Student: What surface does this nanobody cover on its target, an Xcc1710-like domain-containing protein from Alphaproteobacteria?

Tutor: It covers hydrophobic side chains on the strands and a helix, along with neighbouring loops rich in charged residues. Every structure and every verdict on binding here is computed rather than measured.

Student: The target sequence is: MNDTPGDPAASYQVVERYGTGRFQISGQSFESSVLVFPERVQTWPIMTFAELDEAAFAPVLEAADEIELLLIGCGPRMELVSQAMRAPLRAAGIVIEPMDTGAAARTFNLLLSEDRRVAAGLIALP

The starting nanobody is: ELQLVESGGGLVQAGGSLTVSCAASGFIFRLLVLGWSRQAPGKERELVAGINIGGNTAYADTVKGRFTISRDNAKNTLYLQMNSLKPEDTAMYYCARLRTGRRSGRISVDYWGQGTQVTVSG

A model of the two together, with the target as the first chain:
């Protein structure tokens, strides 16, 4: 649309860098795991994939009207996500896709640039 | 680079059935929102069926009840089962990547395969 004021993509989060224990996202530094939504980022109080539980997904479920896909960056390698863990998100219309954290960060940026309804839970690398 | 390759088209008598397939490569298949469009001679392309990443489907009124879209994420393949075919179903059928604009809510097609011809004689 030629007449649209501003740049809507400018409000979207971008994972700019990731490394041991940290992320740079849209000019901000984080020294923790993070939940990245299209237009906001928050800390995620888990340090390893093994710590994931149903409570960790509460902010994602609160955003269920906004997203259809949750990428989970599991750390240095992809981990398997059980059907029990998937079930509450599936009931809310959210598909989980696990992968390593670097892949999740890159895939989040790509899908959001295509205006997809995506969020990412990025577990920090050791 | 995403590639969508259709197959399975052919000639079929009115009232018959045919399944067309689409093999996808070059992107993670289970993350694609996909559909089937068709273009009859002298007509505009129309989206006839779509399927999202969760498996939810939608159909154009002209094919609802007769066509079934499905996906097999293990085989990276999209299908369209067409039953009770009519001469007006004659068209080039295209596998399509769908784009669901988060802000607009509109569904559009942003990538097409080469197509497979379905001809319904009658």
């Amino acid at each position: 649309m030629n007449d649209t004021p501003g740049d809507p993509a400018a409000s979207y989060q971008v994972v700019e860098r990731y490394g041991t224990g940290r992320f740079q996202i849209s000019g901000q530094s984080f020294e923790s795991s993070v939940l990245v939504f299209p237009e906001r980022v928050q800390t995620w109080p888990i340090m390893t994939f093994a710590e994931l539980d149903e409570a960790a997904f509460a902010p994602v479920l609160e955003a269920a009207d906004e997203i259809e896909l949750l990428l989970i960056g599991c750390g240095p390698r992809m981990e398997l996500v059980s059907q029990a863990m998937r079930a509450p998100l599936r009931a809310a219309g959210i598909v989980i896709e696990p992968m390593d954290t670097g892949a999740a960060a890159r895939t989040f940026n790509l899908l959001l640039s295509e205006d997809r309804r995506v969020a990412a839970g990025l577990i920090a690398l050791p | 680079e995403l590639q969508l390759v259709e197959s399975g088209g052919g000639l079929v008598q009115a009232g018959g059935s045919l399944t067309v397939s689409c093999a996808a490569s070059g992107f993670i298949f289970r993350l694609l929102v996909l559909g089937w469009s068709r273009q009859a001679p002298g007509k505009e392309r129309e989206l006839v069926a779509g399927i999202n990443i969760g498996g939810n489907t939608a159909y154009a009124d002209t094919v609802k009840g007769r066509f079934t879209i499905s996906r097999d994420n293990a085989k990276n393949t999209l299908y369209l089962q067409m039953n009770s075919l009519k001469p007006e179903d004659t068209a080039m059928y295209y596998c399509a990547r769908l784009r669901t604009g988060r802000r607009s809510g509109r569904i559009s097609v942003d990538y097409w395969g080469q197509g497979t011809q379905v001809t319904v004689s009658g």

Numbering runs sequentially along each chain, not by an antibody scheme. What happens on mutating the binder's arginine 30 to tyrosine and glycine 101 to arginine?

Tutor: Arg30, in CDR1, forms a salt bridge with target Glu97, while Gly101, in CDR3, grazes target Asp115. The variant ranks lower, so the starting design remains the incumbent, our best so far. No reliable pose emerges. Losing the salt bridge may be the cause, but the two mutations cannot be separated.

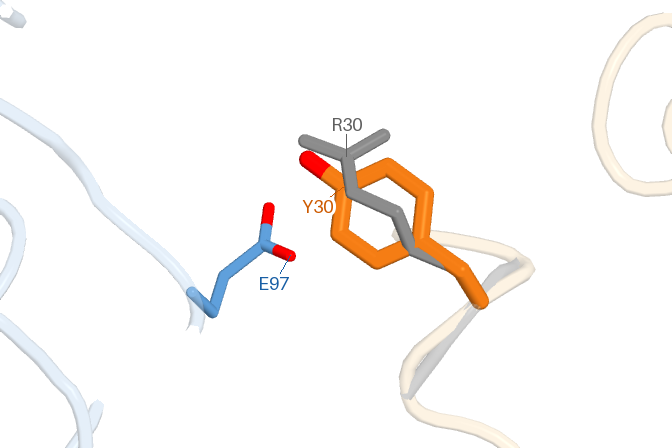
Arginine 30 to tyrosine is overlaid on the earlier pose near target Glu97, with the old side chain gray, the new one orange and target residues blue. In every panel, a dashed line is a polar contact in that particular model; the text counts only contacts that most of the models share.

Student: What about arginine 99 to histidine?

Tutor: Arg99, in CDR3, only brushes target Glu114. Predicted affinity is about unchanged, and the incumbent stays. His99 hydrogen-bonds to the backbone of Glu114 and rests against target Glu114, Asp115 and Arg116, yet these added contacts bring no evident gain.

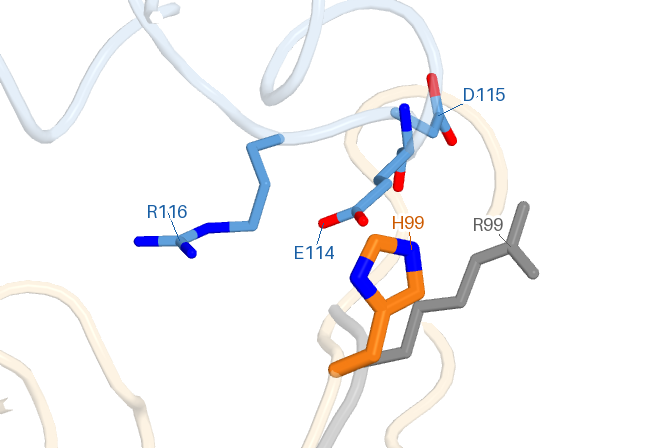
Arginine 99 to histidine is shown with target Glu114, Asp115 and Arg116.

Student: And arginine 103 to glycine?

Tutor: This CDR3 arginine lies against target Pro8, hydrogen-bonds to Ser11 and forms a salt bridge with Glu39. The predicted effect is negative, and the mutation is dropped. The variant cannot be placed with confidence, plausibly because glycine removes those side-chain interactions and loosens the loop.

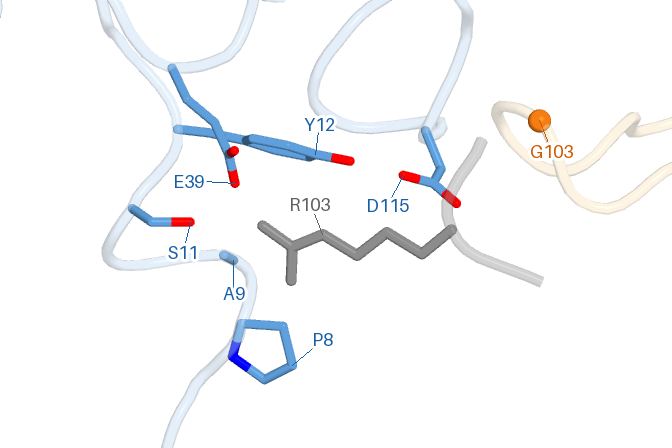
Arginine 103 to glycine is overlaid on the earlier pose near target Pro8, Ser11 and Glu39.

Student: Suppose arginine 103 to glycine comes with leucine 31 to phenylalanine.

Tutor: Arg103 has the partners just described. Leu31, in CDR1, sits against target Leu69 and Glu97, and its backbone hydrogen-bonds to target Arg116. The pair comes out behind in the prediction and is discarded. Its pose is uncertain, and since the glycine alone is unfavorable, we learn little about phenylalanine.

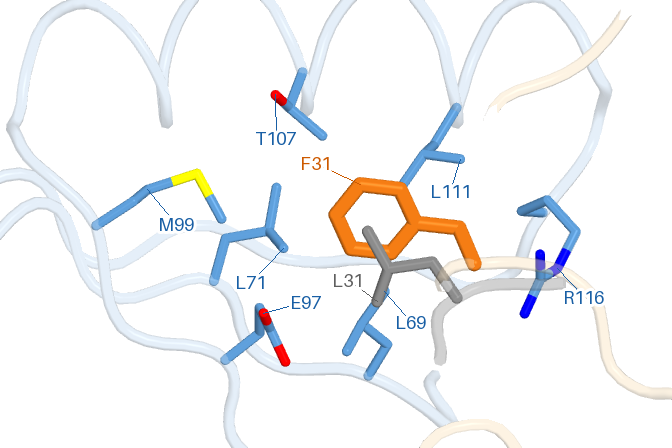
Leucine 31 to phenylalanine appears among target Leu69, Leu71, Glu97 and Arg116.

Student: How do leucine 32 to serine and glycine 105 to arginine fare?

Tutor: Neither Leu32 in CDR1 nor Gly105 in CDR3 touches the target consistently. This variant is predicted to bind more tightly and becomes the incumbent. Ser32 grazes target Arg116, and Arg105 hydrogen-bonds to the backbone of target Asp65, despite lying near the positive target Arg117. Binder Phe27 loses contact with target Leu110 and Leu111, and binder Ile53 with target Glu68. The new hydrogen bond may help, though either mutation could be responsible.

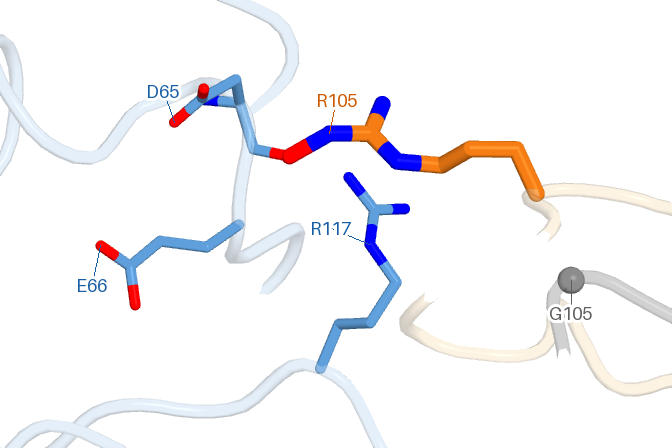
Glycine 105 to arginine is shown beside target Asp65, Glu66 and Arg117.

Student: On that background, what of leucine 31 to phenylalanine with isoleucine 107 to valine?

Tutor: Leu31 still meets target Leu69, Glu97 and Arg116, whereas Ile107, in CDR3, has no stable partner on the target. Predicted affinity falls, and neither is kept. There is no trustworthy pose to inspect. The ring may be too bulky for leucine's site, but valine could also contribute.

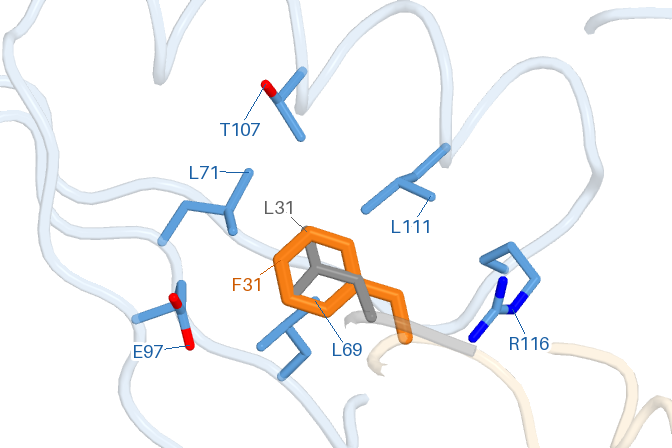
Leucine 31 to phenylalanine is drawn with target Leu69, Glu97, Leu111 and Arg116.

Student: What about serine 32 to aspartate with threonine 100 to arginine?

Tutor: Ser32 lightly touches target Arg116, and Thr100, in CDR3, leans on target Arg117. The variant ranks about level, so the incumbent stands. Asp32 forms a salt bridge with Arg116, while Arg100 presses a like charge against Arg117. The bridge to target Glu114 also passes from binder Arg97 to binder Arg99, which now lies against Arg116. Attraction and repulsion may roughly cancel.

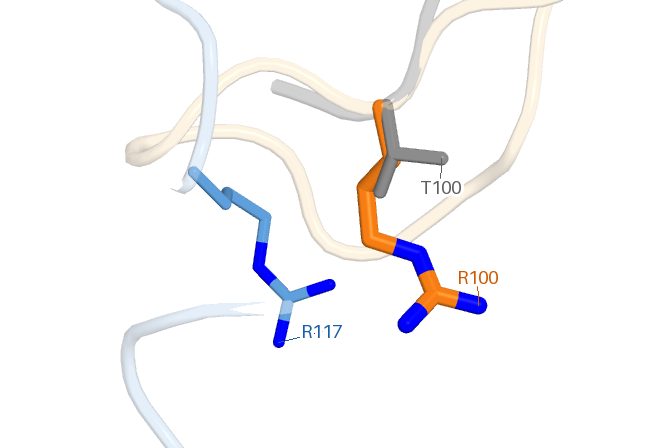
Threonine 100 to arginine is shown next to target Arg117.

Student: And arginine 97 to serine alone?

Tutor: Arg97, in CDR3, makes the incumbent's salt bridge with target Glu114. The variant is predicted to bind more weakly, so arginine stays. No dependable pose is found. Serine is short and neutral, which suggests that the missing charge pair matters.

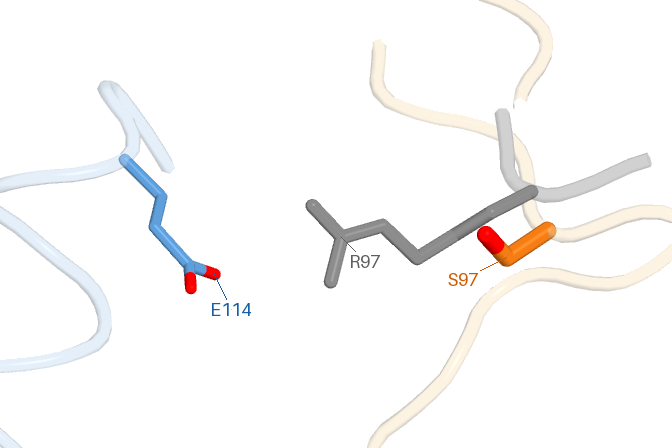
Arginine 97 to serine appears with target Glu114.

Student: What does arginine 102 to isoleucine do?

Tutor: Arg102, in CDR3, rests on target Tyr12, Pro38 and Arg117. Predicted affinity rises sharply, making this the incumbent. Ile102 keeps those partners and adds target Asp115 and Arg116. Binder Arg99 also settles against those two, and binder Ile53 regains target Glu68. A compact hydrophobic side chain probably suits the tyrosine and proline rings, while removing a positive charge beside Arg117.

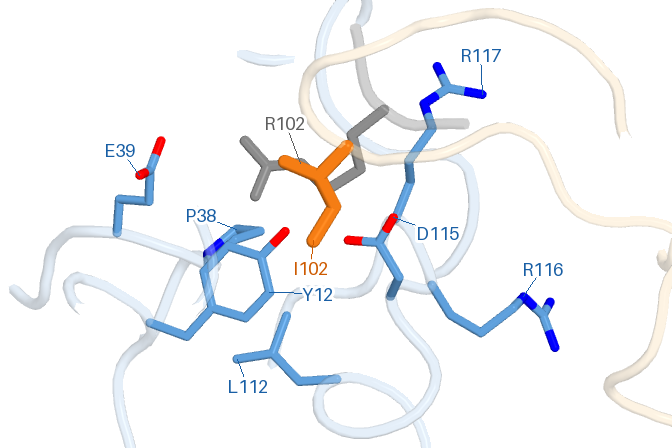
Arginine 102 to isoleucine is shown among target Tyr12, Pro38, Asp115, Arg116 and Arg117.

Student: How about valine 33 to proline together with arginine 99 to histidine?

Tutor: Val33, in CDR1, skims target Glu68 and Arg116. Arg99 now hydrogen-bonds to the backbone of target Glu114 and touches Asp115 and Arg116. The pair comes out ahead in the prediction, and both carry forward. Pro33 just grazes Arg116, while His99 hydrogen-bonds to the backbones of both Glu114 and Asp115. Histidine may fit this target loop better here, and proline may stiffen CDR1, but this variant cannot divide the credit.

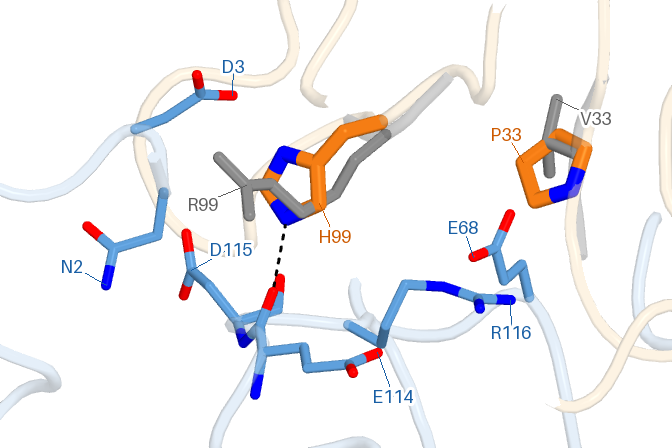
Arginine 99 to histidine and valine 33 to proline appear with target Glu68, Glu114, Asp115 and Arg116.

Student: What follows from isoleucine 53 to alanine with glycine 101 to arginine?

Tutor: Ile53, in CDR2, covers target Leu69 and Val95, and Gly101 brushes target Asp115 and Arg117. This variant ranks far lower and is set aside. Ala53 reaches only Val95, while Arg101 gains a salt bridge with Asp115. Lost hydrophobic packing may outweigh that bridge, although replacing a flexible glycine could carry its own cost.

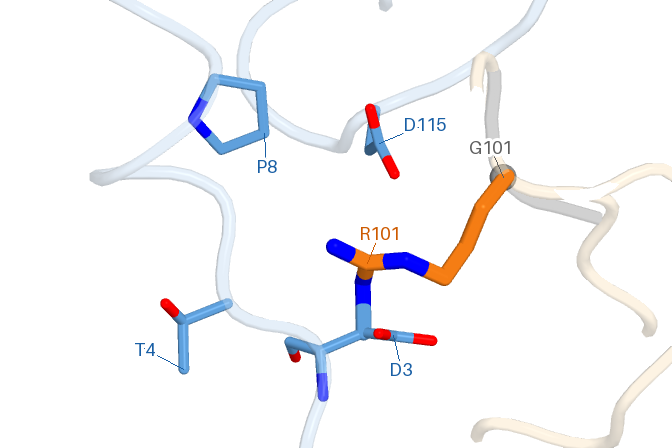
Glycine 101 to arginine is drawn near target Asp3, Pro8 and Asp115.

Student: What if the only mutation is histidine 99 to arginine?

Tutor: His99 hydrogen-bonds to the target backbone at Glu114 and Asp115. The reversal has a negative predicted effect, so histidine remains. Arg99 makes only glancing contact with that loop. This suggests that histidine's hydrogen bonds matter in the present background, even though the exchange is neutral in the starting design.

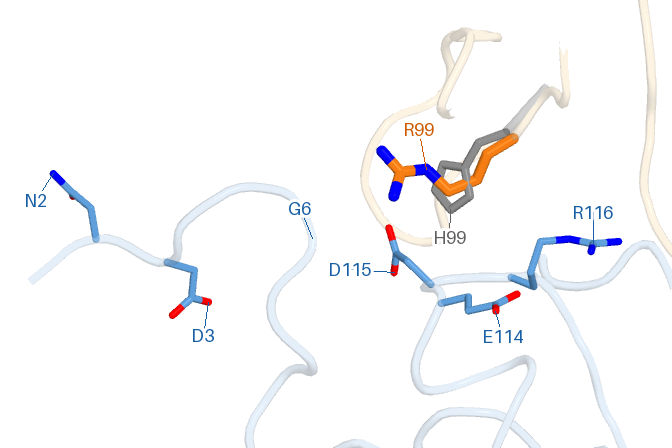
Histidine 99 to arginine is shown beside target Glu114, Asp115 and Arg116.

Student: And serine 32 to aspartate with arginine 105 to glutamate?

Tutor: Ser32 skims target Arg116, and Arg105 bonds to the backbone of target Asp65, near Arg117. Predicted affinity falls steeply, and both are dropped. The pose is unresolved. Glutamate might seem to suit Arg117, but it cannot donate arginine's hydrogen bond and may be repelled by target Asp65 and Glu66. A share for Asp32 cannot be excluded.

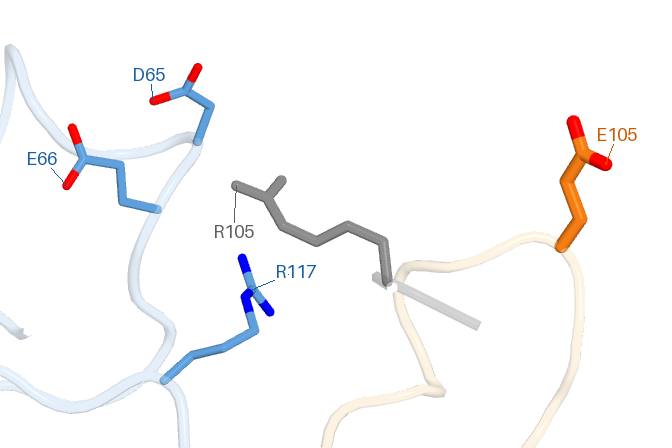
Arginine 105 to glutamate is overlaid on the earlier pose near target Asp65, Glu66 and Arg117.

Student: What about arginine 103 to glycine with arginine 106 to threonine?

Tutor: Arg103 engages target Ser11 and Glu39, while Arg106, also in CDR3, has no lasting target contact. The variant ranks lower, leaving the incumbent in place. Neither new residue holds on to the target. Binder Ile102 gains a backbone hydrogen bond to target Asp115, but binder Thr100 leaves target Arg117. Losing Arg103 is the likelier cause, given its earlier result alone.

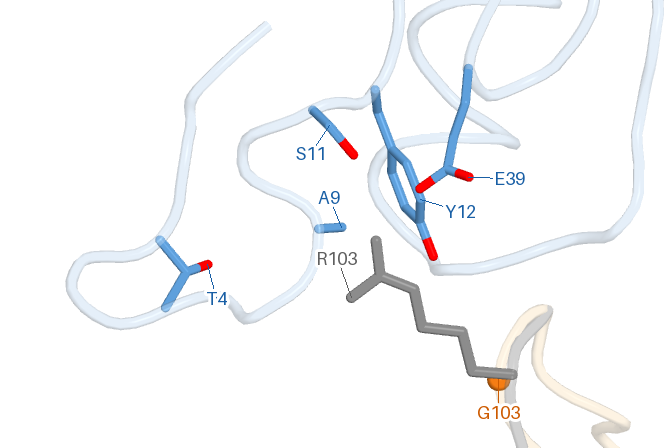
Arginine 103 to glycine appears with target Ser11, Tyr12 and Glu39.

Student: How does isoleucine 102 to tryptophan compare?

Tutor: Ile102 nestles among target Tyr12, Pro38, Asp115, Arg116 and Arg117. The tryptophan variant is predicted to bind more weakly and is not kept. Trp102 reaches target Glu66 and makes a backbone-to-backbone hydrogen bond with Asp115, but gives up packing against Asp115 and Arg116. Since isoleucine outranks both arginine and tryptophan, compact shape seems to matter alongside hydrophobicity.

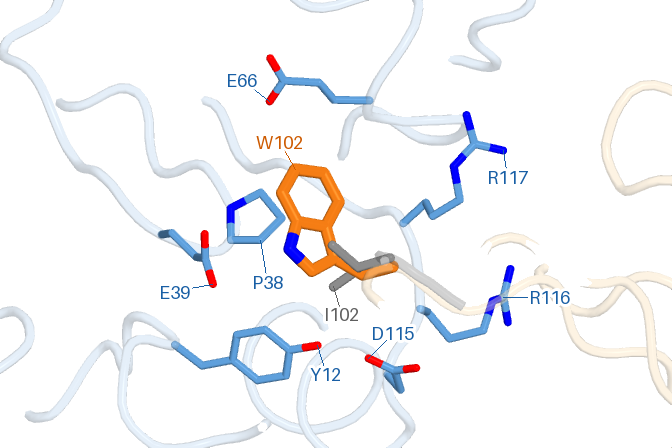
Isoleucine 102 to tryptophan is shown among target Tyr12, Pro38, Glu66, Asp115 and Arg117.

Student: Suppose histidine 99 to arginine is paired with serine 108 to glutamate.

Tutor: His99 holds the backbone of target Glu114 and Asp115, and Ser108, in CDR3, has no regular target partner. The prediction is essentially a tie, so the incumbent stays. Here Arg99 keeps the bond to Glu114 and lies against Asp115, while Glu108 makes no persistent contact. That retained bond may soften the loss of histidine, but the contacts do not explain glutamate's role.

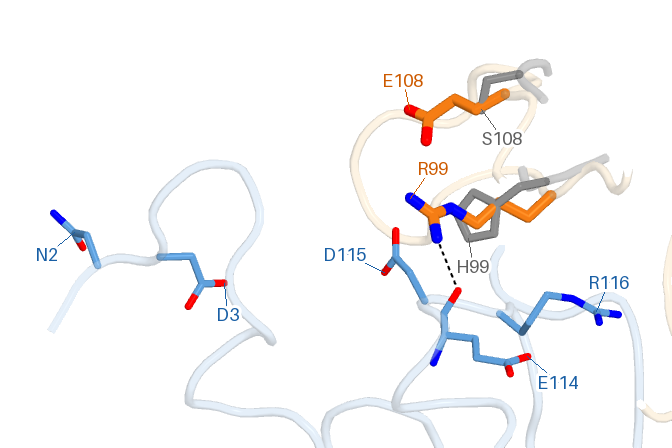
Histidine 99 to arginine and serine 108 to glutamate are drawn with target Glu114, Asp115 and Arg116.

Student: And histidine 99 to serine?

Tutor: Besides its hydrogen bonds to the target backbone, His99 rests on target Asp115. The variant comes out far behind in the prediction, and histidine is retained. No convincing pose remains. Serine is probably too short to reach a backbone that histidine, and sometimes arginine, can engage.

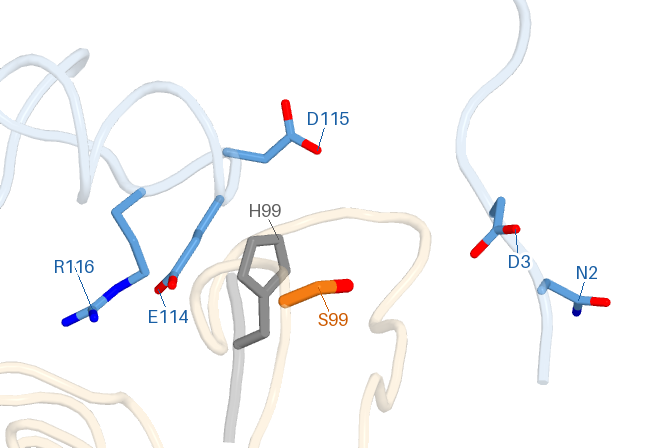
Histidine 99 to serine appears near target Glu114, Asp115 and Arg116.

Student: What about glycine 54 to tyrosine with arginine 103 to serine?

Tutor: Gly54, in CDR2, grazes target Val95, and Arg103 bonds with target Ser11 and Glu39. The predicted effect is strongly negative, so neither carries forward. Tyr54 lies against target Arg90, Ile94 and Val95 and hydrogen-bonds to the Ile94 backbone, but Ser103 has no stable contact. Binder His99 loses its hydrogen bond to target Asp115 as the binder's Ile102 backbone gains one. Removing Arg103 probably contributes, and tyrosine may add a cost despite its contacts.

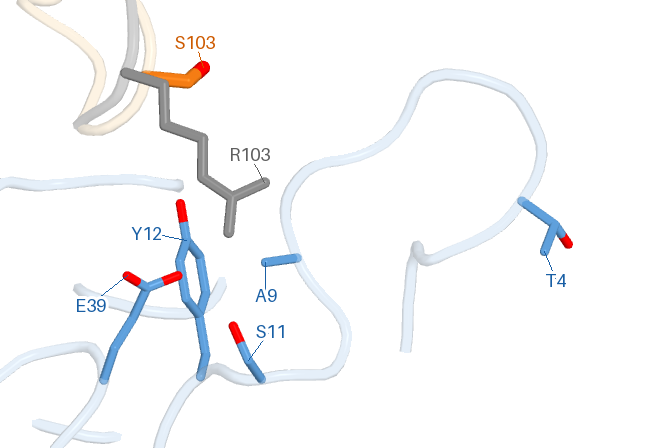
Arginine 103 to serine is shown with target Ser11, Tyr12 and Glu39.

Student: Which design is best overall?

Tutor: It is the incumbent carrying leucine 32 to serine, valine 33 to proline, arginine 99 to histidine, arginine 102 to isoleucine and glycine 105 to arginine. It ranks far higher than the start, with a confidently predicted interface.

Its sequence is: ELQLVESGGGLVQAGGSLTVSCAASGFIFRLSPLGWSRQAPGKERELVAGINIGGNTAYADTVKGRFTISRDNAKNTLYLQMNSLKPEDTAMYYCARLHTGIRSRRISVDYWGQGTQVTVSG

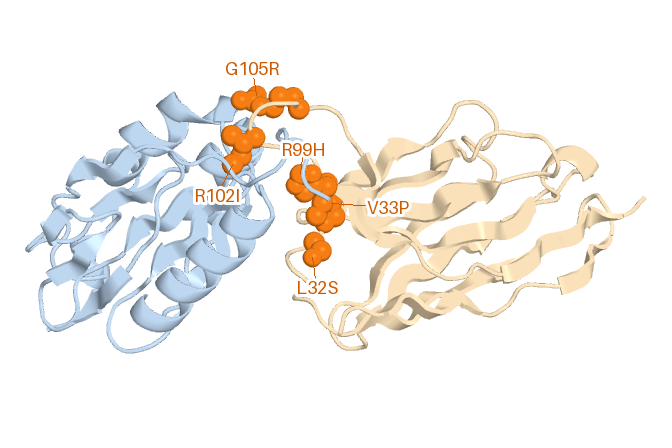
The whole final complex shows the target in pale blue and the binder in pale orange, with side chains that differ from the start as orange spheres.

Student: So what does this target want from a binder?

Tutor: The predictions favor a CDR3 fitted around the target stretch from Glu114 to Arg117. That means a compact hydrophobic residue at binder position 102, against target Tyr12 and Pro38, and histidine at binder position 99 to hydrogen-bond to the target backbone. Around these, they favor binder arginines at 97 for target Glu114, at 103 for target Ser11 and Glu39, and probably at 105 for the backbone of target Asp65.

With evidence only from paired mutations, they also favor keeping binder Arg30 opposite target Glu97, and the aliphatic binder residues Leu31 and Ile53 over the target's Leu69 and Val95 patch. They disfavor shortening these anchoring side chains, placing arginine or tryptophan at binder position 102 and, less certainly, putting an acid at 105 or an aromatic ring at 31.